# A nanobody against FlgN, one substitution at a time

The target is the bacterial flagellar protein FlgN.

Target sequence: MASHSFTVPEPGAPAAVRPEGELLQRLLDLYREETEIYGRVLELSREQGRLVRAGSSLGDVRRVLEQKKKCLETISRLERMEQRNKQEWERRRHGFSRSGRLRLQQALDGVSGLIEEILACEEQNDMELIEQASAI

Starting nanobody, with residues numbered sequentially along the chain: QVQLQESGGGLVQPGGSLRLSCAASGTISLSSAMGWYRQAPGKERELVASILFLDYTKYAESVEGRFTISRDNVKNTLYLQMNSLKPEDTAMYYCRDLIGGSWGQGTQVTVSS

Computed backbone of the complex, before any changes:
Amino acid sequence: MASHSFTVPEPGAPAAVRPEGELLQRLLDLYREETEIYGRVLELSREQGRLVRAGSSLGDVRRVLEQKKKCLETISRLERMEQRNKQEWERRRHGFSRSGRLRLQQALDGVSGLIEEILACEEQNDMELIEQASAI
Amino acid sequence: QVQLQESGGGLVQPGGSLRLSCAASGTISLSSAMGWYRQAPGKERELVASILFLDYTKYAESVEGRFTISRDNVKNTLYLQMNSLKPEDTAMYYCRDLIGGSWGQGTQVTVSS
Repeated sequence: MASHSFTVPEPGAPAAVRPEGELLQRLLDLYREETEIYGRVLELSREQGRLVRAGSSLGDVRRVLEQKKKCLETISRLERMEQRNKQEWERRRHGFSRSGRLRLQQALDGVSGLIEEILACEEQNDMELIEQASAI
Repeated sequence: QVQLQESGGGLVQPGGSLRLSCAASGTISLSSAMGWYRQAPGKERELVASILFLDYTKYAESVEGRFTISRDNVKNTLYLQMNSLKPEDTAMYYCRDLIGGSWGQGTQVTVSS
């Protein structure tokens, strides 16, 4: 249960409305961290493919899959932790500067690109397993 | 351990419409990155539409302009509105958590006269 105690506000601070720059920076920090973690997921997906092609043990492949799972769990936790900030941005977006909206859009484009690369890599990994199983 | 459940599939005539829903079971929230996939008989599963934070959406070229992905954060539900349906849209449709990798069990869409 979250505490309902008030922080002692600094006199003259607009505690009820957070400045755009602070909220924007918080969300940019989130997606910078996600970019780093998705980068690790992509590398792990590539390693998975190399291990399969090399005929490596199931233990080695399972270890890579467990590392990917931990990365994805971390991203899910970060997304949940920042849910209020994302909701606040959504409510206020029409009042934000074009430059701020563009910066966040560019960050989302970056994350989206990494997700697409991971999915393409996972598709290639799956195709390679099917080809190996189907060799005639 | 199913966390995602699709509904809203069915039989529809060409030119018709369907709305698919995907709900998380229990108290689990939908992730910020969700997608709809489909798999026609004898074909590979393909991404149809995806939605990220701020309703950042992308569509497969074959469905753009006819399908709309959306989410309702109050109901914690992902949707796929499918309009102007064609026989080529016949497939099993799945929702997917793109962050966690989880799949739903699927709902069948059949477009036939």

The structures and outcomes below are all computed; no experiment has tested them, so each effect is a model's prediction.

## Step 1: F53Y/G100D

The first step joins F53->Y in CDR2 with G100->D in CDR3. Predicted affinity is about level with the start, so neither substitution is carried forward. F53 sits against the target's Y31 and L108. Y53 keeps both, reaches V111 and hydrogen-bonds to E34 and E79, while D100, like G100, makes only slight contact, now with S76 as well as L72. The binder also shifts, and its L54 gains Q105. These added contacts would suggest a gain, and they don't explain why none is predicted.

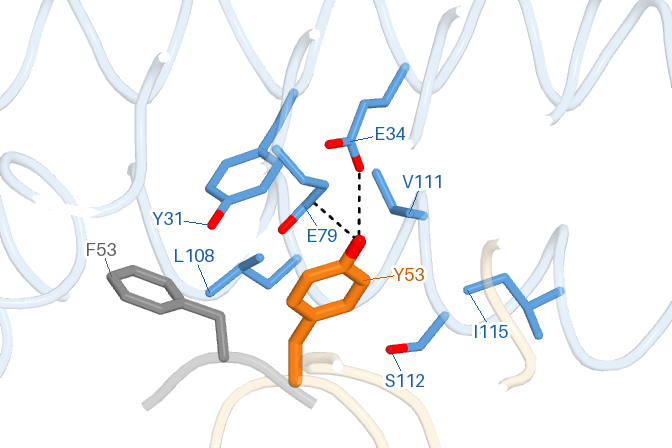
Close-up of F53Y, with the old side chain in gray, the new one in orange and target residues including Y31, E34, E79 and L108 in blue. Here and below, any dashes link polar atoms that lie close in one sampled model; some don't hold up in repeat predictions, and the text doesn't count them.

## Step 2: Y56T

Y56->T, in CDR2, is predicted to impair binding, and Y56 stays. In the best design so far, which is still the start, Y56 hydrogen-bonds to the target's D109. The model does not place T56 reliably, so its contacts can't be read. Threonine is much smaller and has no aromatic ring, which probably leaves less to hold on to beside D109.

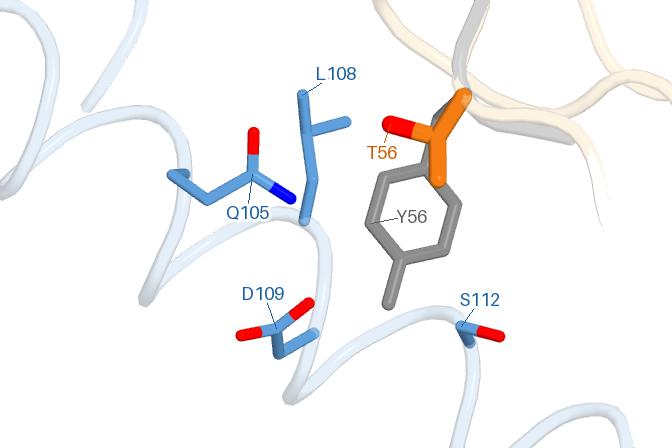
Close-up of Y56T, the variant laid onto the earlier design's pose, with target residues Q105, L108, D109 and S112.

## Step 3: L52I/L54Y

This step changes two CDR2 residues, L52->I and L54->Y. Predicted binding is much stronger, and the pair becomes the best design so far. L52 touches only S112 on the target, whereas I52 lies against S112, I115 and E116. L54 rests on E90 and L108; Y54 keeps L108 but loses its packing on E90. The binder shifts, and F53 gains S112. The wider contact of I52 may contribute, but the two substitutions arrive together and the credit can't be divided here.

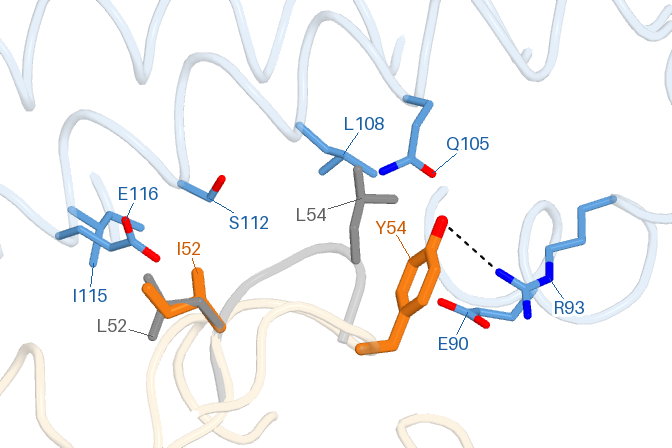
Close-up of L54Y and L52I, the old binder laid onto the new pose, with target residues including E90, L108, S112, I115 and E116.

## Step 4: I52Y

I52->Y is strongly disfavored by the calculation, and I52 is kept. I52 nestles against the target's S112, I115 and E116. No dependable position emerges for Y52, so there are no new contacts to compare. Tyrosine is bulkier and carries a polar hydroxyl, and a likely reading is that it suits this spot less well than a compact, nonpolar side chain.

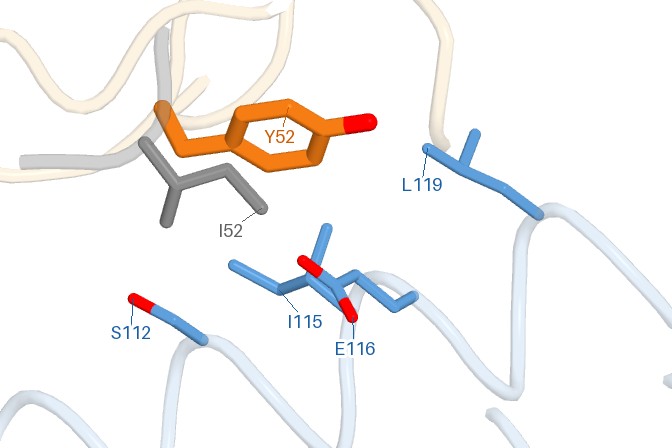
Close-up of I52Y, with target residues S112, I115, E116 and L119.

## Step 5: S32T/Y56F

S32->T in CDR1 is paired with Y56->F in CDR2. The calculation finds essentially no difference, and the best design so far stands. T32 repeats the light contacts of S32 with the target's Y38, E79 and I115. F56 gives up the hydrogen bond that Y56 makes to D109, but still covers D109 and S112 and adds L108. Perhaps the aromatic ring matters more here than the hydroxyl, though a paired step can't settle that.

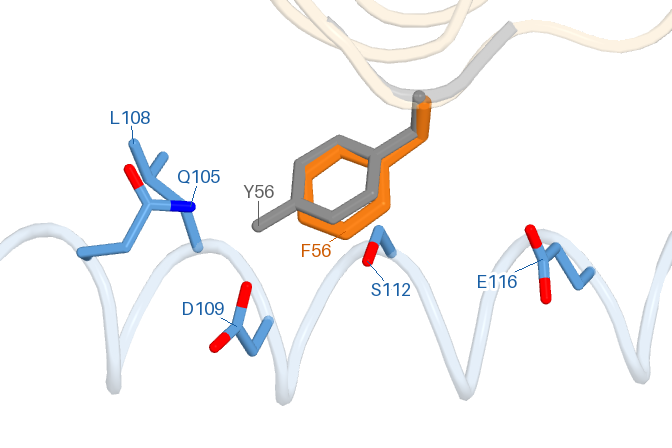
Close-up of Y56F, with target residues Q105, L108, D109, S112 and E116.

## Step 6: A33N

A33->N, in CDR1, is predicted to impair binding severely, and A33 stays. The small A33 makes only slight contact with the target's I115. N33 gains a hydrogen bond to Y38, yet the binder shifts: I52 loses E116 and F53 loses S112, while I99 in CDR3 picks up I118. Putting a polar group next to nonpolar I115 may cost more than the new hydrogen bond returns.

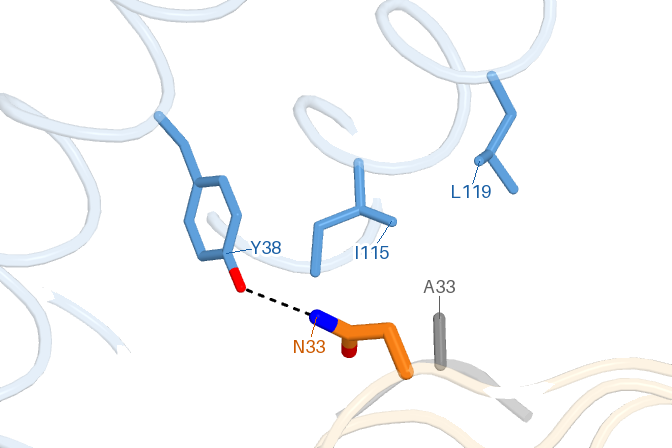
Close-up of A33N, with target residues Y38, I115 and L119.

## Step 7: F53P

With F53->P, predicted affinity falls, and F53 is retained. F53 spreads over the target's Y31, L108, V111 and S112. P53 touches none of these and meets I115 instead, in a shifted pose where I99 gains I118. Proline is smaller than phenylalanine, so the likely cost is lost nonpolar coverage.

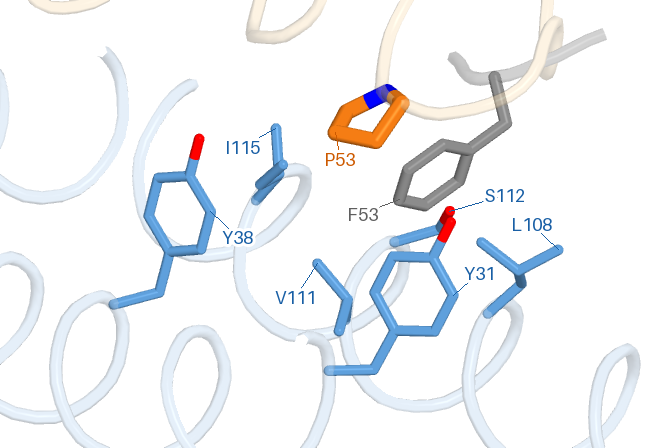
Close-up of F53P, with target residues including Y31, L108, V111, S112 and I115.

## Step 8: I52M

I52->M returns to the CDR2 position facing the target's S112, I115 and E116. Predicted binding is far weaker, and I52 remains. The model gives M52 no trustworthy placement. Methionine is nonpolar too, so hydrophobicity alone seems not to be enough; its longer, more flexible chain may fit less well than branched isoleucine.

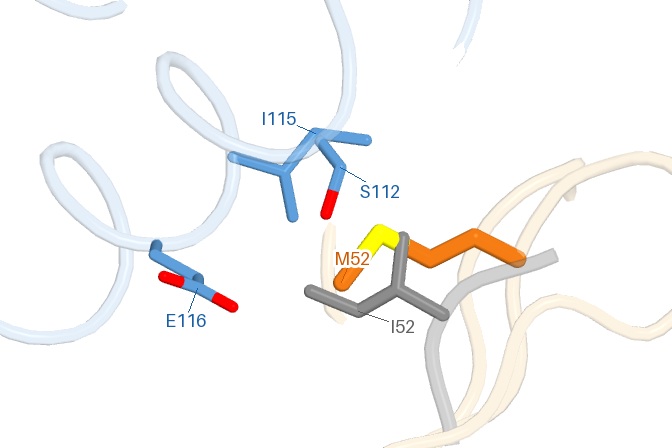
Close-up of I52M, with target residues S112, I115 and E116.

## Step 9: A33S

A33->S adds just a hydroxyl to the CDR1 alanine, and it is strongly disfavored by the calculation. A33 is kept. The alanine lies lightly against the target's I115, and S33 cannot be positioned with confidence. As with N33, a polar group beside nonpolar I115 is a plausible cause, although here there are no reliable contacts to support it.

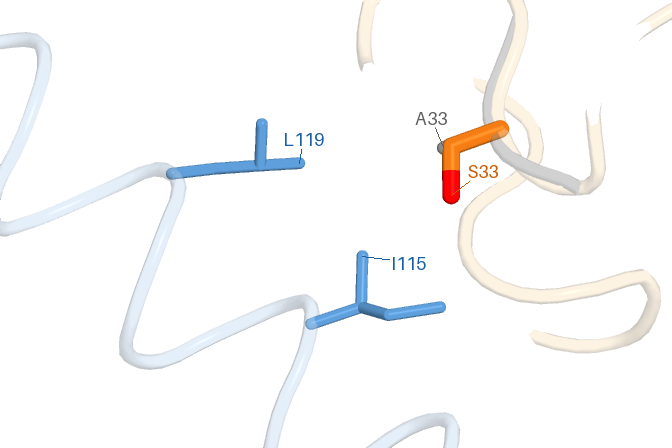
Close-up of A33S, the variant laid onto the earlier design's pose, with target residues I115 and L119.

## Step 10: F53L

F53->L leaves predicted affinity practically unchanged, so the design carried forward still has F53. L53 loses the target's Y31 but holds L108, V111 and S112. Leucine is nonpolar and fairly large, which may be why it can stand in for phenylalanine without the ring.

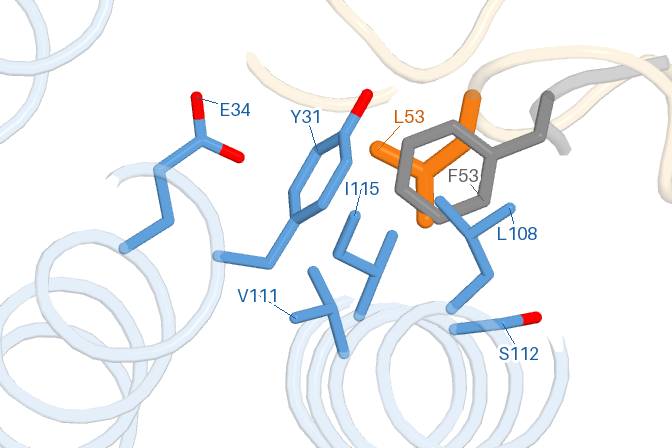
Close-up of F53L, with target residues including Y31, L108, V111 and S112.

## Step 11: I99L

I99->L, in CDR3, is predicted to improve binding, and L99 joins the best design so far. I99 contacts the target's Y38 and I115; L99 keeps Y38 and exchanges I115 for L72. Elsewhere, the backbone of the binder's N73 gains a hydrogen bond to Q83. The two side chains are equally nonpolar and similar in size, so the benefit may come from a better match in shape, but the contacts alone don't prove it.

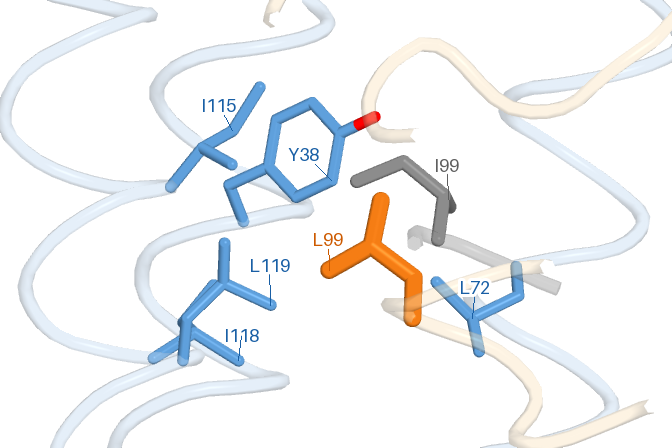
Close-up of I99L, with target residues including Y38, L72 and I115.

## Step 12: S32L/Y54L

Here S32->L in CDR1 accompanies Y54->L in CDR2. Predicted affinity drops sharply, and both original residues stay. S32 lightly touches the target's Y38, E79 and I115, and Y54 makes slight contact with E90. Neither leucine settles into a reliable position. Both substitutions replace a polar hydroxyl with a purely nonpolar side chain, which may suit the nearby acidic residues poorly, but the step cannot show which one does the harm.

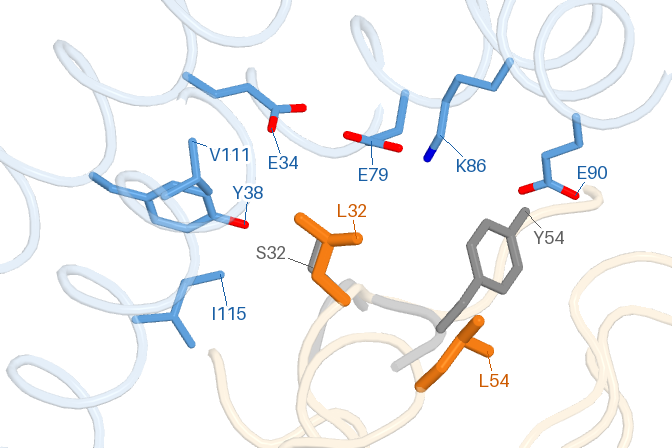
Close-up of S32L and Y54L, with target residues including Y38, E79, E90 and I115.

## Step 13: Y56W

Y56->W is favored by the calculation, and W56 is carried forward. Y56 hydrogen-bonds to the target's Q105 and D109 and lies against L108, D109 and S112. W56 has neither hydrogen bond and leaves L108, but covers D109, S112, G113 and E116. Meanwhile Y54 hydrogen-bonds to E90 and packs against E90 and L108, and the N73 backbone loses its bond to Q83. Tryptophan's larger aromatic surface probably makes up for the lost polar contacts.

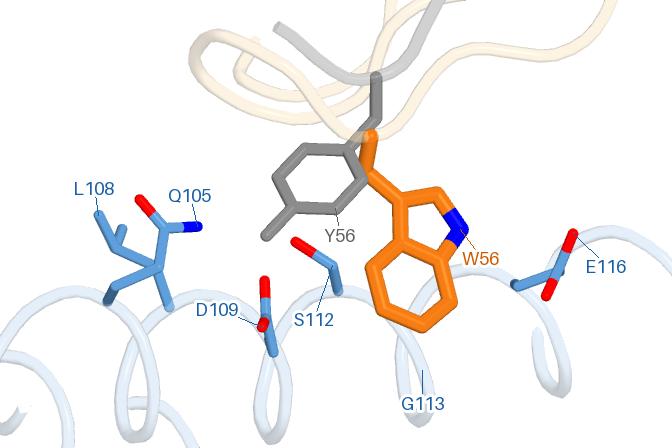
Close-up of Y56W, with target residues Q105, L108, D109, S112, G113 and E116.

## Step 14: I52Y, now beside W56

I52->Y is tried again, this time with L99 and W56 in place. Predicted binding is again much weaker, and I52 stays. I52 still contacts the target's S112, I115 and E116, and Y52 once more has no dependable position. The same inference holds: a bulkier, partly polar side chain seems ill suited to this site.

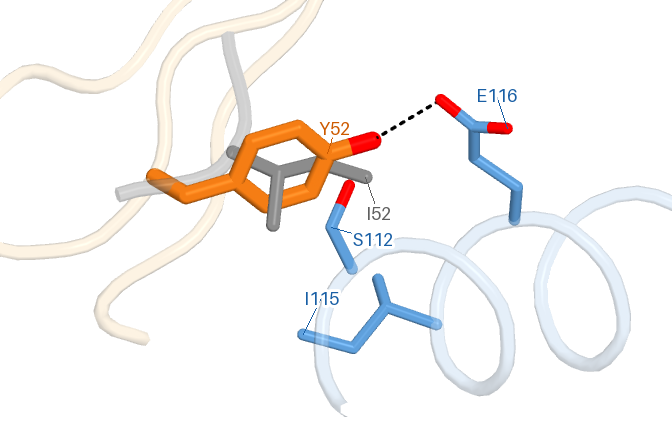
Close-up of I52Y, with target residues S112, I115 and E116.

## Step 15: Y54L

Y54->L, now on its own, is predicted to weaken binding greatly, and Y54 is kept. Y54 hydrogen-bonds to the target's E90 and packs on E90 and L108, whereas L54 has no steady contact with the target. D55 also moves out of its unfavorable closeness to D109, a relief that evidently doesn't compensate. Leucine has no hydroxyl to hydrogen-bond with E90 and no aromatic ring, and either lack could account for the loss.

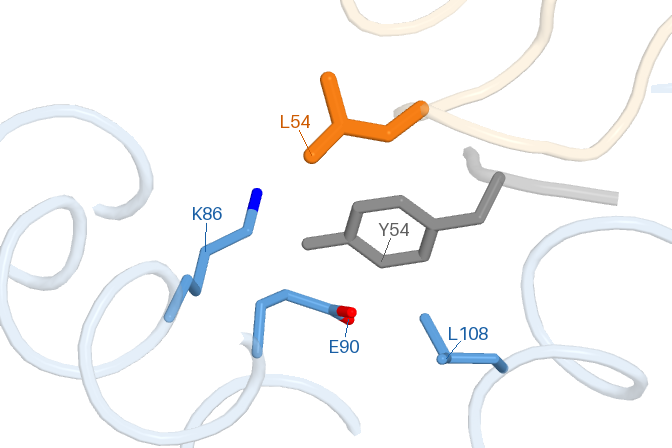
Close-up of Y54L, with target residues K86, E90 and L108.

## The overall best design

The best design carries L52I, L54Y, Y56W and I99L, and its predicted binding is much stronger than the start's.

Best design: QVQLQESGGGLVQPGGSLRLSCAASGTISLSSAMGWYRQAPGKERELVASIIFYDWTKYAESVEGRFTISRDNVKNTLYLQMNSLKPEDTAMYYCRDLLGGSWGQGTQVTVSS

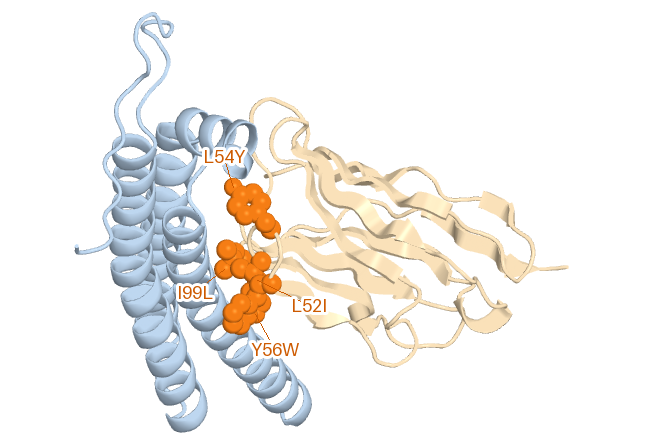
The whole final complex, with the target in pale blue, the binder in pale orange and the side chains that differ from the start as orange spheres.

## What this target wants from a binder

The predictions favor a CDR2 that lays nonpolar and aromatic side chains across the helical surface of FlgN, with a few polar contacts at its edges.

Position 52 faces S112, I115 and E116 and favors isoleucine; tyrosine and methionine both fare far worse there. Position 53 needs nonpolar coverage of L108 and V111. Phenylalanine and leucine are predicted to serve equally well, proline is worse, and tyrosine gave no clear change when paired with G100D.

Position 54 favors tyrosine, which can both hydrogen-bond to E90 and pack on L108. Position 56 favors a broad aromatic residue near D109 and S112: tryptophan does best and threonine poorly, while phenylalanine matched tyrosine only in a paired test.

In CDR3, leucine at 99 is preferred to isoleucine, resting on Y38. In CDR1, position 33 is best left as alanine, since both polar replacements are strongly disfavored. Leucine at 32 remains in doubt, because it was tried only alongside the harmful Y54L.

Charge matters as well. K58 forms a salt bridge with E116, which suits this acidic stretch of the target. D55 sits close to D109, where like charges should repel, but no substitution there was tried, so replacing it remains an open question.